# A minibinder against RimP

A tryptophan on a strand of RimP, flanked by a proline and an arginine, marked the site in this study. RimP is a ribosome maturation factor, here from an Acidobacteriota bacterium, and the binder was 65 residues long. Every structure and outcome was a model's prediction, and none was tested in the laboratory.

Target sequence: MTEAANGVAEVASRGAAGGEVPAAVLRRVCGLLDECAIPFQLTGDVAAAAYGAPRPIRRGELFIAAEHVPALLRRAEEHVVDYPWRRRDDAWDRVALSLSFDGVTIDVCIAEAARLREAATGAWREAAIDPAGSVTVKVRGVEAPVMPRRQLLDQKRRLDREVDRQDLRDLAREDP

Starting binder: MSVEVKPVKFKDGSVGFKVFYKGDLIAKLEVDDPSNINEKAKELERELESDDPWEVLELIQKYRR

Predicted complex (target, then binder):
């Protein structure tokens, strides 16, 4: 469900029926970043799926350090659909560029620029994401570096959007 | 200098700047008034200059496209 008319945007579809990010696209972007020797971590829907969330992967998003942005833009020039720009909604204030693979968009966020709004207080805090601090997990058949499980759950508790609460419920059965 | 700014006419016909960091294209900026575009480009180069690519990317956000 998309709420674009209310100033909070959530991309509901990435092209295919069901609007899920294909595993092939995840494999391609991970391969590209590995080839560039860029430390990164996938977050959001991909990370939730990696730890067992049953909902579809609607968005592809990952974090890198700012120092790697120029080389990524050069190496991935044919895929670049947006250059780094600030994106702010009720939950996130971050700088991201976007790559496209077969019409499917992957957002590449700059770790140093990422702030999230804690739902309990309304305070904006640094997300404190270390792209090199990933955990490799198989998700949809792809060996992918994702946000560590505990950090992902803590981040979801802070954001406390409906989708975050759903993930917390789904993943709590596996987190003692 | 790490930052270079080049005036350009984009595919859609708009006029603006390409911003390069150590030779790599990192931003495209649209310009409303192209008068003195070369002088404006040089002024922007000085304003964006930094040895830290994050500082350059952060400063660019003031001119976002």
């Amino acid at each position: 469900m998309t709420e674009a008319a209310n100033g909070v945007a959530e991309v509901a579809s990435r092209g295919a029926a069901g609007g899920e990010v294909p595993a092939a696209v995840l494999r391609r972007v991970c391969g590209l970043l590995d080839e560039c020797a860029i430390p990164f971590q996938l977050t959001g829907d991909v990370a939730a799926a990696a730890y067992g969330a049953p909902r579809p992967i609607r968005r592809g998003e990952l974090f890198i350090a700012a120092e790697h942005v120029p080389a990524l833009l050069r190496r991935a020039e044919e895929h670049v659909v947006d250059y780094p720009w600030r994106r702010r909604d009720d939950a996130w204030d971050r700088v991201a560029l976007s790559l496209s693979f077969d019409g499917v968009t992957i957002d590449v966020c700059i770790a140093e620029a990422a702030r999230l709004r804690e739902a309990a207080t309304g305070a904006w805090r640094e997300a404190a994401i270390d792209p090199a601090g990933s955990v490799t997990v198989k998700v949809r058949g792809v060996e992918a570096p994702v946000m560590p499980r505990r950090q992902l759950l803590d981040q979801k508790r802070r954001l406390d959007r409906e989708v975050d609460r759903q993930d917390l419920r789904d993943l709590a059965r596996e987190d003692p | 200098m790490s930052v270079e700014v080049k005036p350009v006419k984009f595919k859609d016909g708009s006029v603006g700047f390409k911003v390069f960091y150590k030779g790599d294209l990192i931003a495209k900026l649209e310009v409303d008034d192209p008068s003195n575009i070369n002088e404006k480009a040089k002024e922007l180069e000085r304003e964006l200059e930094s040895d830290d690519p994050w500082e350059v990317l952060e400063l660019i956000q003031k001119y976002r496209r």

At the start, the binder's third strand lay against the target's Pro70, Leu73, Arg74 and Tyr83. Its second helix covered the neighbouring surface, from the target's Ala66 and Val69 to Trp85 and Val95. Each trial made replacements in the best design so far and was compared with it.

## The binder's third strand and second helix

The first trial changed lysine 28 to serine and leucine 57 to isoleucine, and predicted affinity worsened. On the strand, Lys28 had rested against the target's Tyr83, which the short serine only grazed. On the helix, isoleucine kept leucine's partners, the target's Val69 and Pro84. Lost reach or altered branching could have been responsible, and both replacements were dropped.

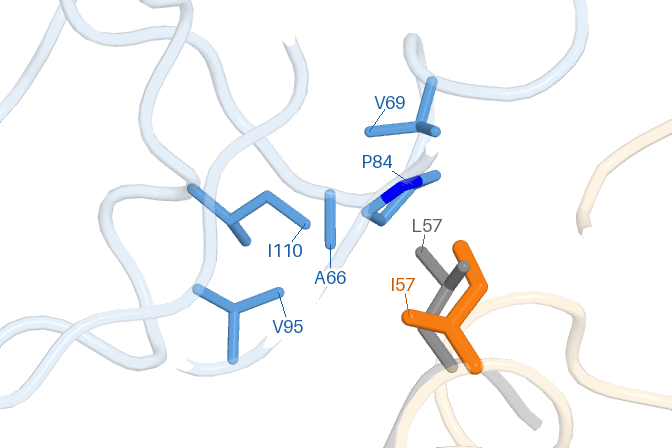
Leucine 57 to isoleucine near the target's Val69 and Pro84, with the old side chain gray, the new one orange and target residues blue. The close-ups each come from a single predicted structure, whose polar contacts are dashed; the text counts only contacts that most of the models share.

Following aspartate 24 to tryptophan and arginine 64 to lysine, modelled binding was sharply reduced. The variant could not be placed reliably and was discarded. Asp24 had touched the target's Pro70 and formed a salt bridge with its Arg74, a charge pairing tryptophan cannot make. Arg64, in the binder's tail, had leaned on the target's Trp85, so either replacement might have mattered.

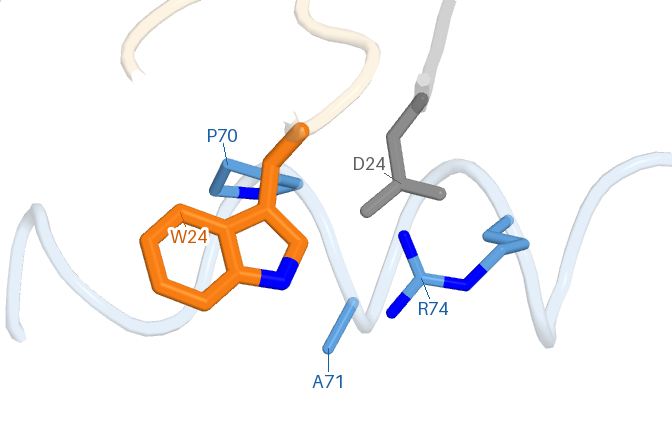
Aspartate 24 to tryptophan beside the target's Pro70, Ala71 and Arg74.

Predicted engagement of the target intensified with lysine 11 to proline and glutamate 30 to proline. Neither position, one in a loop and one in the third strand, held a lasting contact before or after. Proline restricts the backbone and may have steadied the fold, but the contacts offered no explanation. This became the best design so far.

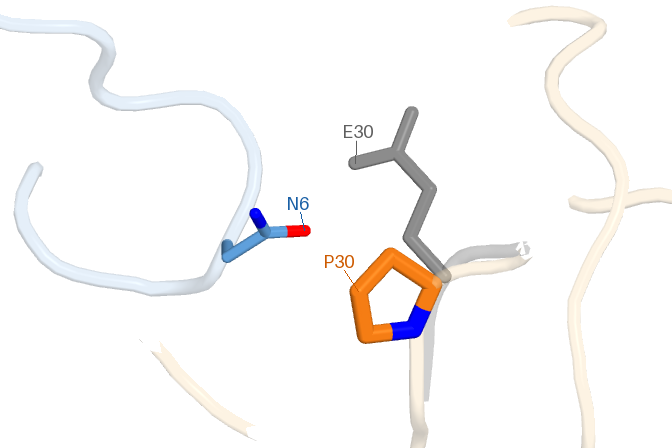
Glutamate 30 to proline near the target's Asn6, with the old binder laid onto the new pose.

Changing aspartate 24 to tyrosine and leucine 29 to methionine greatly weakened predicted binding. No dependable complex emerged, and the pair was rejected. Leu29 had been touching the target's Trp85, and methionine at least remained hydrophobic. Tyrosine removed the charge facing the target's Arg74, which seemed the likelier cause.

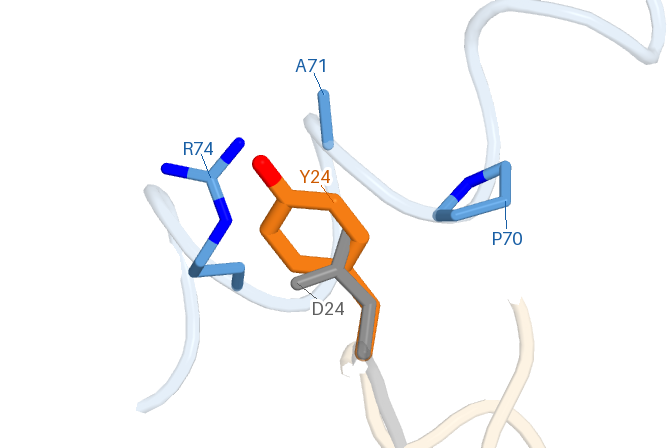
Aspartate 24 to tyrosine near the target's Pro70 and Arg74, with the variant laid onto the earlier pose.

Next came proline 30 to histidine and leucine 57 to glutamate, and computed affinity fell steeply. The binder's position became uncertain, and neither replacement was kept. Pro30 had made no stable contact, whereas Leu57 had sat against the target's Val69 and Pro84. Burying a carboxylate against such nonpolar residues would probably be costly, although losing the proline could have contributed.

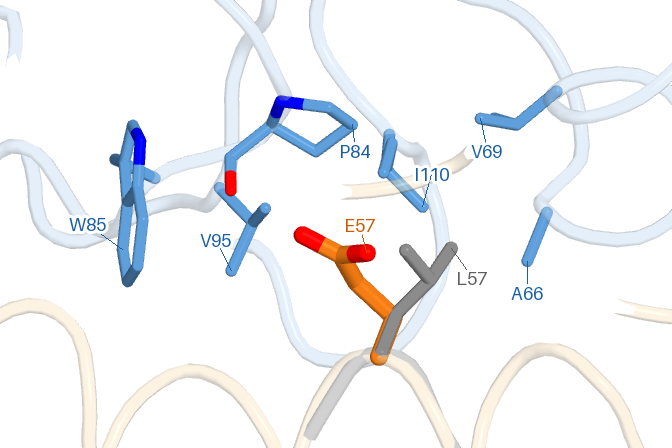
Leucine 57 to glutamate near the target's Val69, Pro84 and Val95, with the variant laid onto the earlier pose.

## The helix beside the target's Ala66 and Val69

Following lysine 42 to arginine and tryptophan 54 to leucine, predicted binding was enhanced. Position 42, in the first helix, stayed out of contact. Trp54 had reached the target's Ala66, Val95, Ile110 and Glu112, while leucine kept only Ala66 and Glu112. Meanwhile the binder's Leu57 reached the target's Ile110, and its Arg64 hydrogen-bonded to the backbone of the target's Pro84. Perhaps the smaller side chain let the helix settle. Both replacements were carried forward.

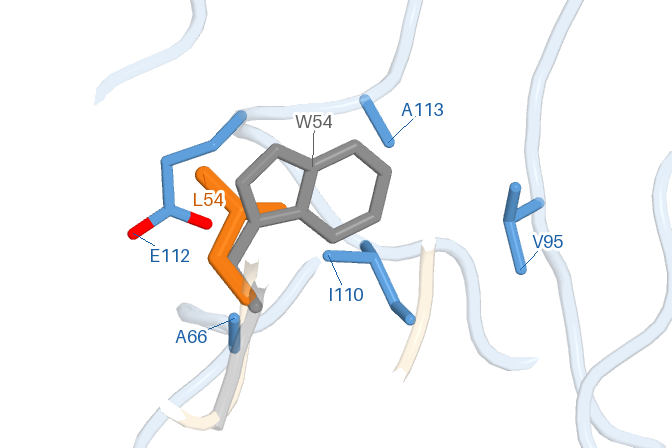
Tryptophan 54 to leucine among the target's Ala66, Val95, Ile110 and Glu112.

Modelled engagement grew again with tyrosine 21 to tryptophan and proline 53 to valine. On the second strand, the larger ring kept tyrosine's contact with the target's Pro70. Pro53 had touched the target's Glu67, whereas valine met Ala66 and Pro70, plausibly better company for a hydrophobic side chain. Both were kept, though their contributions could not be separated.

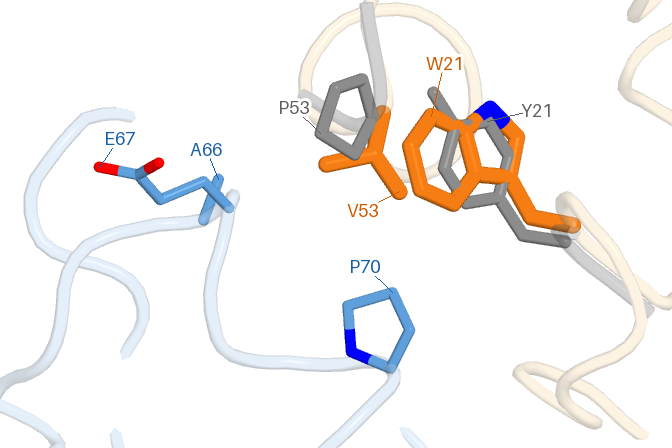
Proline 53 to valine and tyrosine 21 to tryptophan near the target's Ala66, Glu67 and Pro70.

Leucine 57 to lysine with arginine 64 to histidine severely weakened computed binding. The model found no convincing arrangement, and the variant was abandoned. Arg64 had rested on the target's Trp85, and Leu57 on its Val69 and Pro84. Both charges had now fared badly at position 57, suggesting a need for nonpolar packing, though each had come with another replacement.

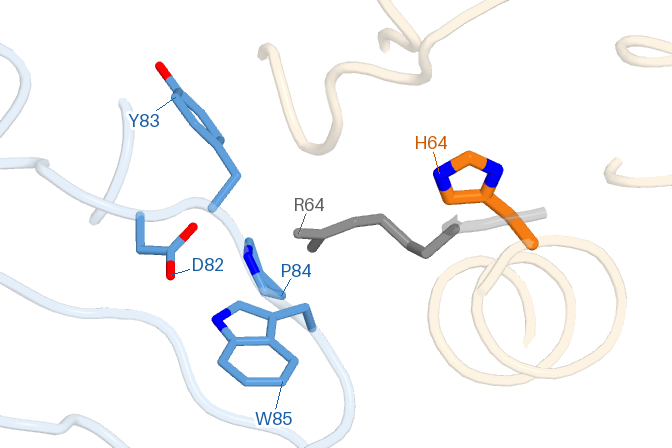
Arginine 64 to histidine near the target's Tyr83, Pro84 and Trp85, with the variant laid onto the earlier pose.

## The rim and the binder's outer strands

With aspartate 12 to asparagine and glutamate 58 to lysine, predicted affinity was maintained. Loop position 12 remained out of contact. Glu58 had brushed the target's Glu112 and Ala113, and lysine lay against Ala113. Reversing the charge near a target glutamate might have seemed attractive, but no salt bridge appeared. The pair was not adopted.

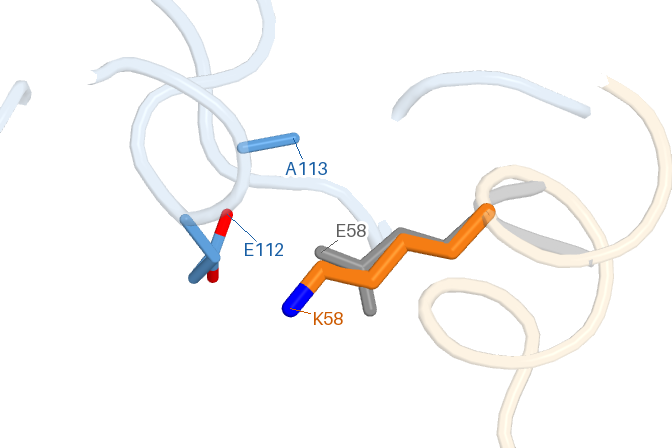
Glutamate 58 to lysine beside the target's Glu112 and Ala113.

Following aspartate 12 to asparagine and alanine 27 to glycine, modelled binding was essentially unaltered. Position 12 again had no partner, and strand position 27 only skimmed the target's Tyr83, with or without its methyl group. The binder's Leu57 picked up the target's Ile110 to no evident benefit, and the best design so far stood.

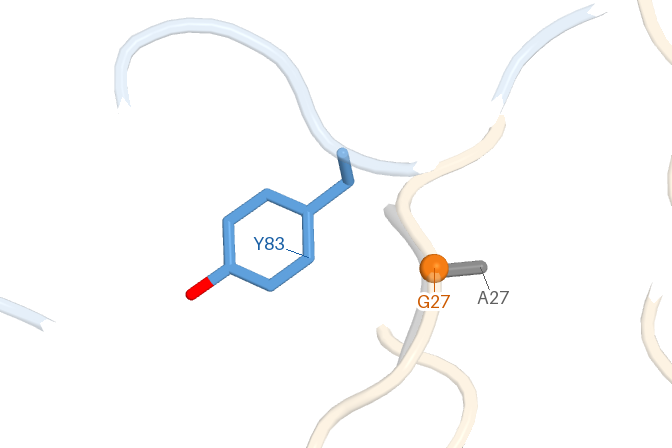
Alanine 27 to glycine beside the target's Tyr83.

Computed engagement persisted about unchanged with valine 8 to threonine and valine 15 to isoleucine. These positions, on the first and second strands, had no consistent contact with the target in either form. Both replacements preserved a branched shape that suits strands, which may explain the tolerance. Neither was retained.

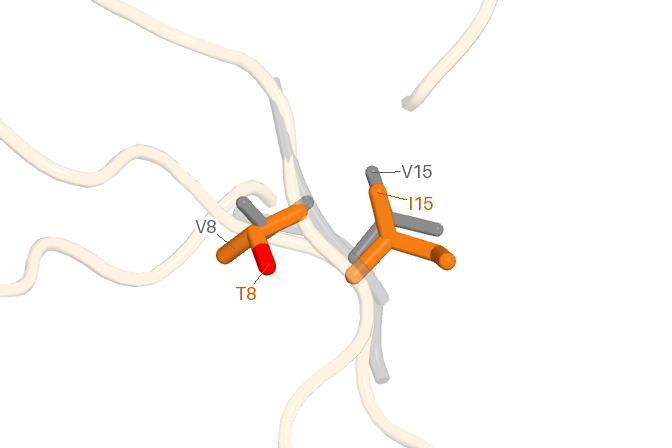
Valine 8 to threonine and valine 15 to isoleucine, with no target residue close enough to be drawn.

## Across the face from the target's Arg74 to Arg86

Leucine 25 to isoleucine with glutamine 61 to histidine weakened predicted binding. Strand position 25 still touched the target's Tyr83. Gln61, on the second helix, had hydrogen-bonded to the backbone of the target's Pro84 and Arg86 while lying against Trp85, Arg86 and Val95. Histidine merely touched Arg86. Its ring probably could not reproduce the reach and bonding of glutamine's amide, and the pair was set aside.

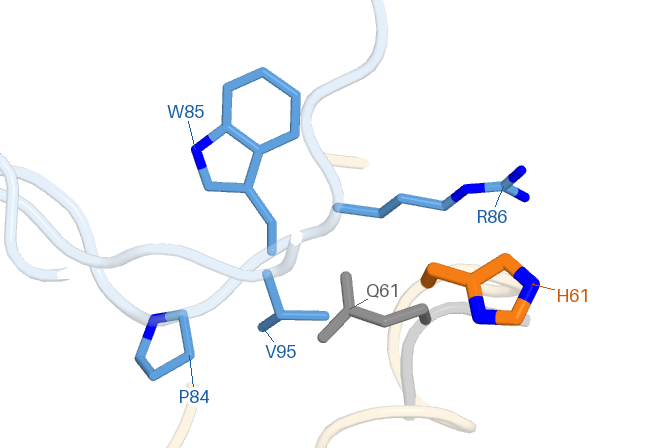
Glutamine 61 to histidine near the target's Pro84, Trp85, Arg86 and Val95.

Then came alanine 27 to glycine and lysine 62 to asparagine, and predicted affinity improved. Position 27 still just grazed the target's Tyr83, and helix position 62 had no regular partner. The binder's Leu29 and Ile60 gained contact with the target's Trp85, while its Arg64 lost that contact and its Gln61 lost the bond to the target's Pro84. Glycine had appeared earlier without benefit, hinting at asparagine or the combination, perhaps acting indirectly. This became the best design so far.

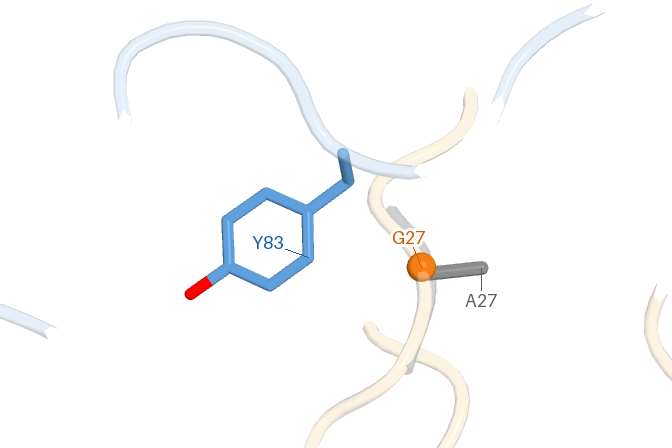
Alanine 27 to glycine next to the target's Tyr83.

Following leucine 54 to arginine and tyrosine 63 to glutamine, modelled binding was greatly reduced. Arginine lost leucine's hold on the target's Ala66 and Glu112, and the binder shifted. Position 63, in the tail, went from brushing the target's Trp85 to touching its Ala66 and Glu67. A long, charged side chain seemed poorly suited to position 54, even with a glutamate nearby. Neither replacement was kept.

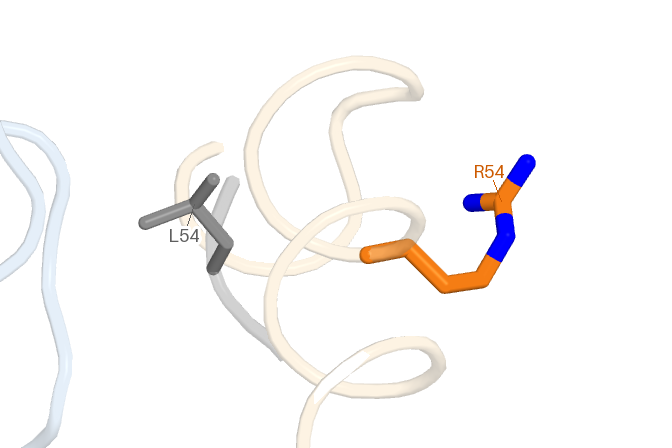
Leucine 54 to arginine, with the old binder laid onto the new pose and no target residue near enough to be drawn.

Predicted engagement waned with leucine 29 to alanine and glutamate 58 to glutamine. Position 58 stayed in faint contact with the target's Glu112 and Ala113. Alanine no longer reached the target's Trp85, and the binder's Ile60 lost that ring too. The binder's Gln61 and Arg64 gained hydrogen bonds to the backbone of the target's Pro84, but these apparently did not make up for uncovering the tryptophan. The variant was dropped.

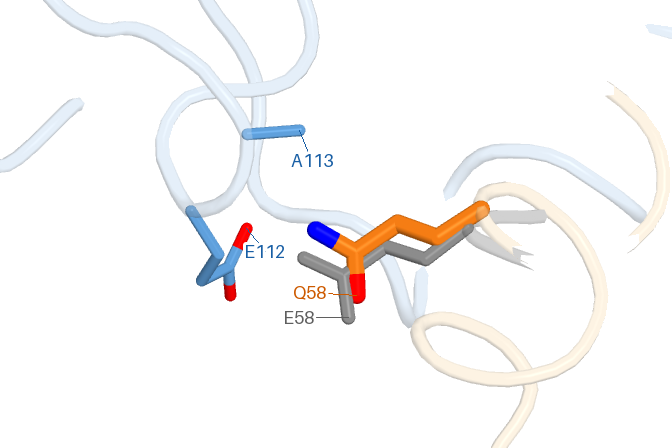
Glutamate 58 to glutamine beside the target's Glu112 and Ala113.

Leucine 54 to tryptophan with glutamine 61 to leucine markedly weakened computed binding. The restored tryptophan added the target's Ile110 and Ala113 to its Ala66 and Glu112 contacts. Leu61 still touched the target's Trp85 and Val95, but its side chain could not hydrogen-bond to the Arg86 backbone. The binder's Ile60 also left the target's Trp85. Wider contact at position 54 seemingly could not offset these losses, and both replacements were rejected.

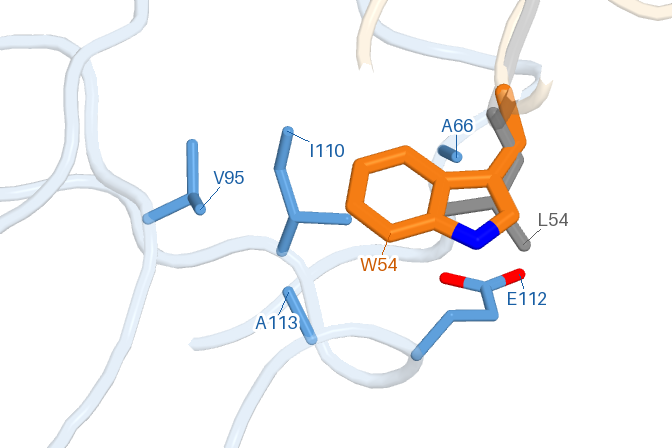
Leucine 54 to tryptophan among the target's Ala66, Ile110, Glu112 and Ala113.

With aspartate 24 to tryptophan and leucine 25 to serine, predicted affinity dropped sharply. No trustworthy placement remained, and the variant was discarded. The pair removed both the charge facing the target's Arg74 and the hydrophobic side chain against its Tyr83. Every aromatic tried at position 24 had accompanied such a collapse, implicating the lost salt bridge or the added bulk.

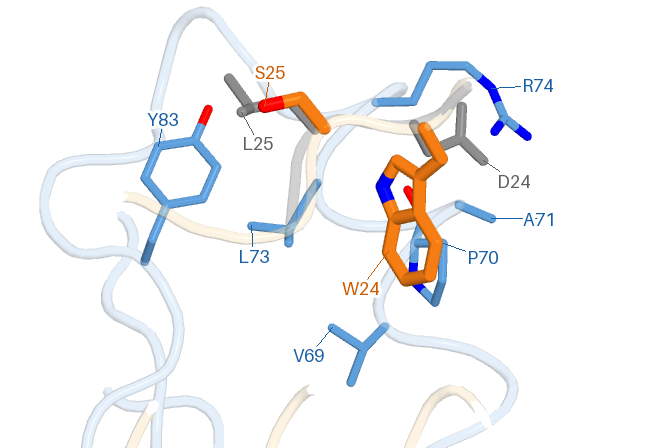
Aspartate 24 to tryptophan and leucine 25 to serine near the target's Pro70, Arg74 and Tyr83, with the variant laid onto the earlier pose.

Following leucine 57 to valine and glutamine 61 to arginine, modelled binding was reduced. The binder shifted, and position 57 traded the target's Val69 and Pro84 for Val95 and Ile110. Arg61 formed a salt bridge with the target's Asp93 and hydrogen-bonded to the backbone of Asp93 and Ala113 instead of Arg86. It also came close to the positive charges of the target's Arg86 and Arg115. Repulsion and displaced packing may have outweighed the new bonds, and the pair was not kept.

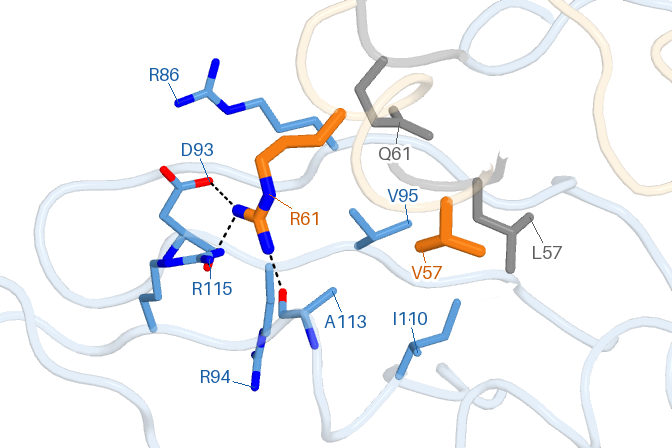
Glutamine 61 to arginine and leucine 57 to valine near the target's Arg86, Asp93, Val95, Ile110 and Arg115.

## The interface as a whole

The best design overall came from the trial of alanine 27 to glycine and lysine 62 to asparagine. It also carried Pro11, Trp21, Pro30, Arg42, Val53 and Leu54. It was predicted to bind far better than the start, with a confidently modelled interface.

Final binder: MSVEVKPVKFPDGSVGFKVFWKGDLIGKLPVDDPSNINEKARELERELESDDVLEVLELIQNYRR

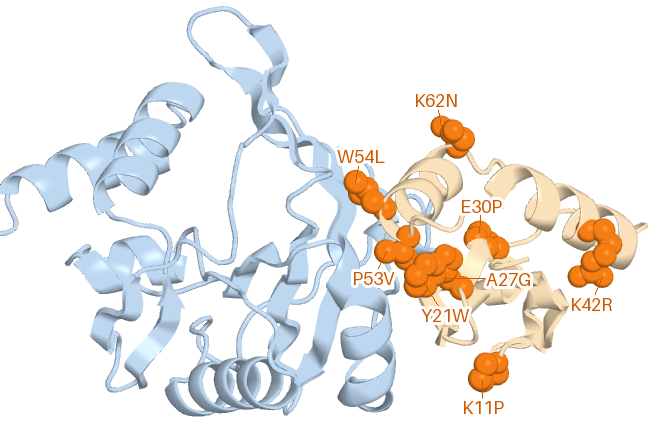
The final complex, with the target pale blue, the binder pale orange and side chains that differ from the start as orange spheres.

Because replacements came in pairs, preferences at single positions remained inferences. On the binder's strands, the predictions favored a small acidic residue, Asp24, facing the target's Arg74, with Trp21 and Ile26 against the target's Pro70. They favored the long side chains of Leu25 and Lys28 over the target's Tyr83, and hydrophobic cover for its Trp85 from Leu29 and the helix's Ile60.

Along that helix, they favored moderately sized nonpolar residues: Val53 and Leu54 by the target's Ala66, and Leu57 against its Val69 and Pro84. Position 61 did best as glutamine, whose neutral amide could bond to the backbone of the target's Arg86. The predictions argued against aromatics at binder position 24, charges at 54 or 57, shortened side chains at 25, 28 or 29, and histidine, leucine or arginine in place of Gln61.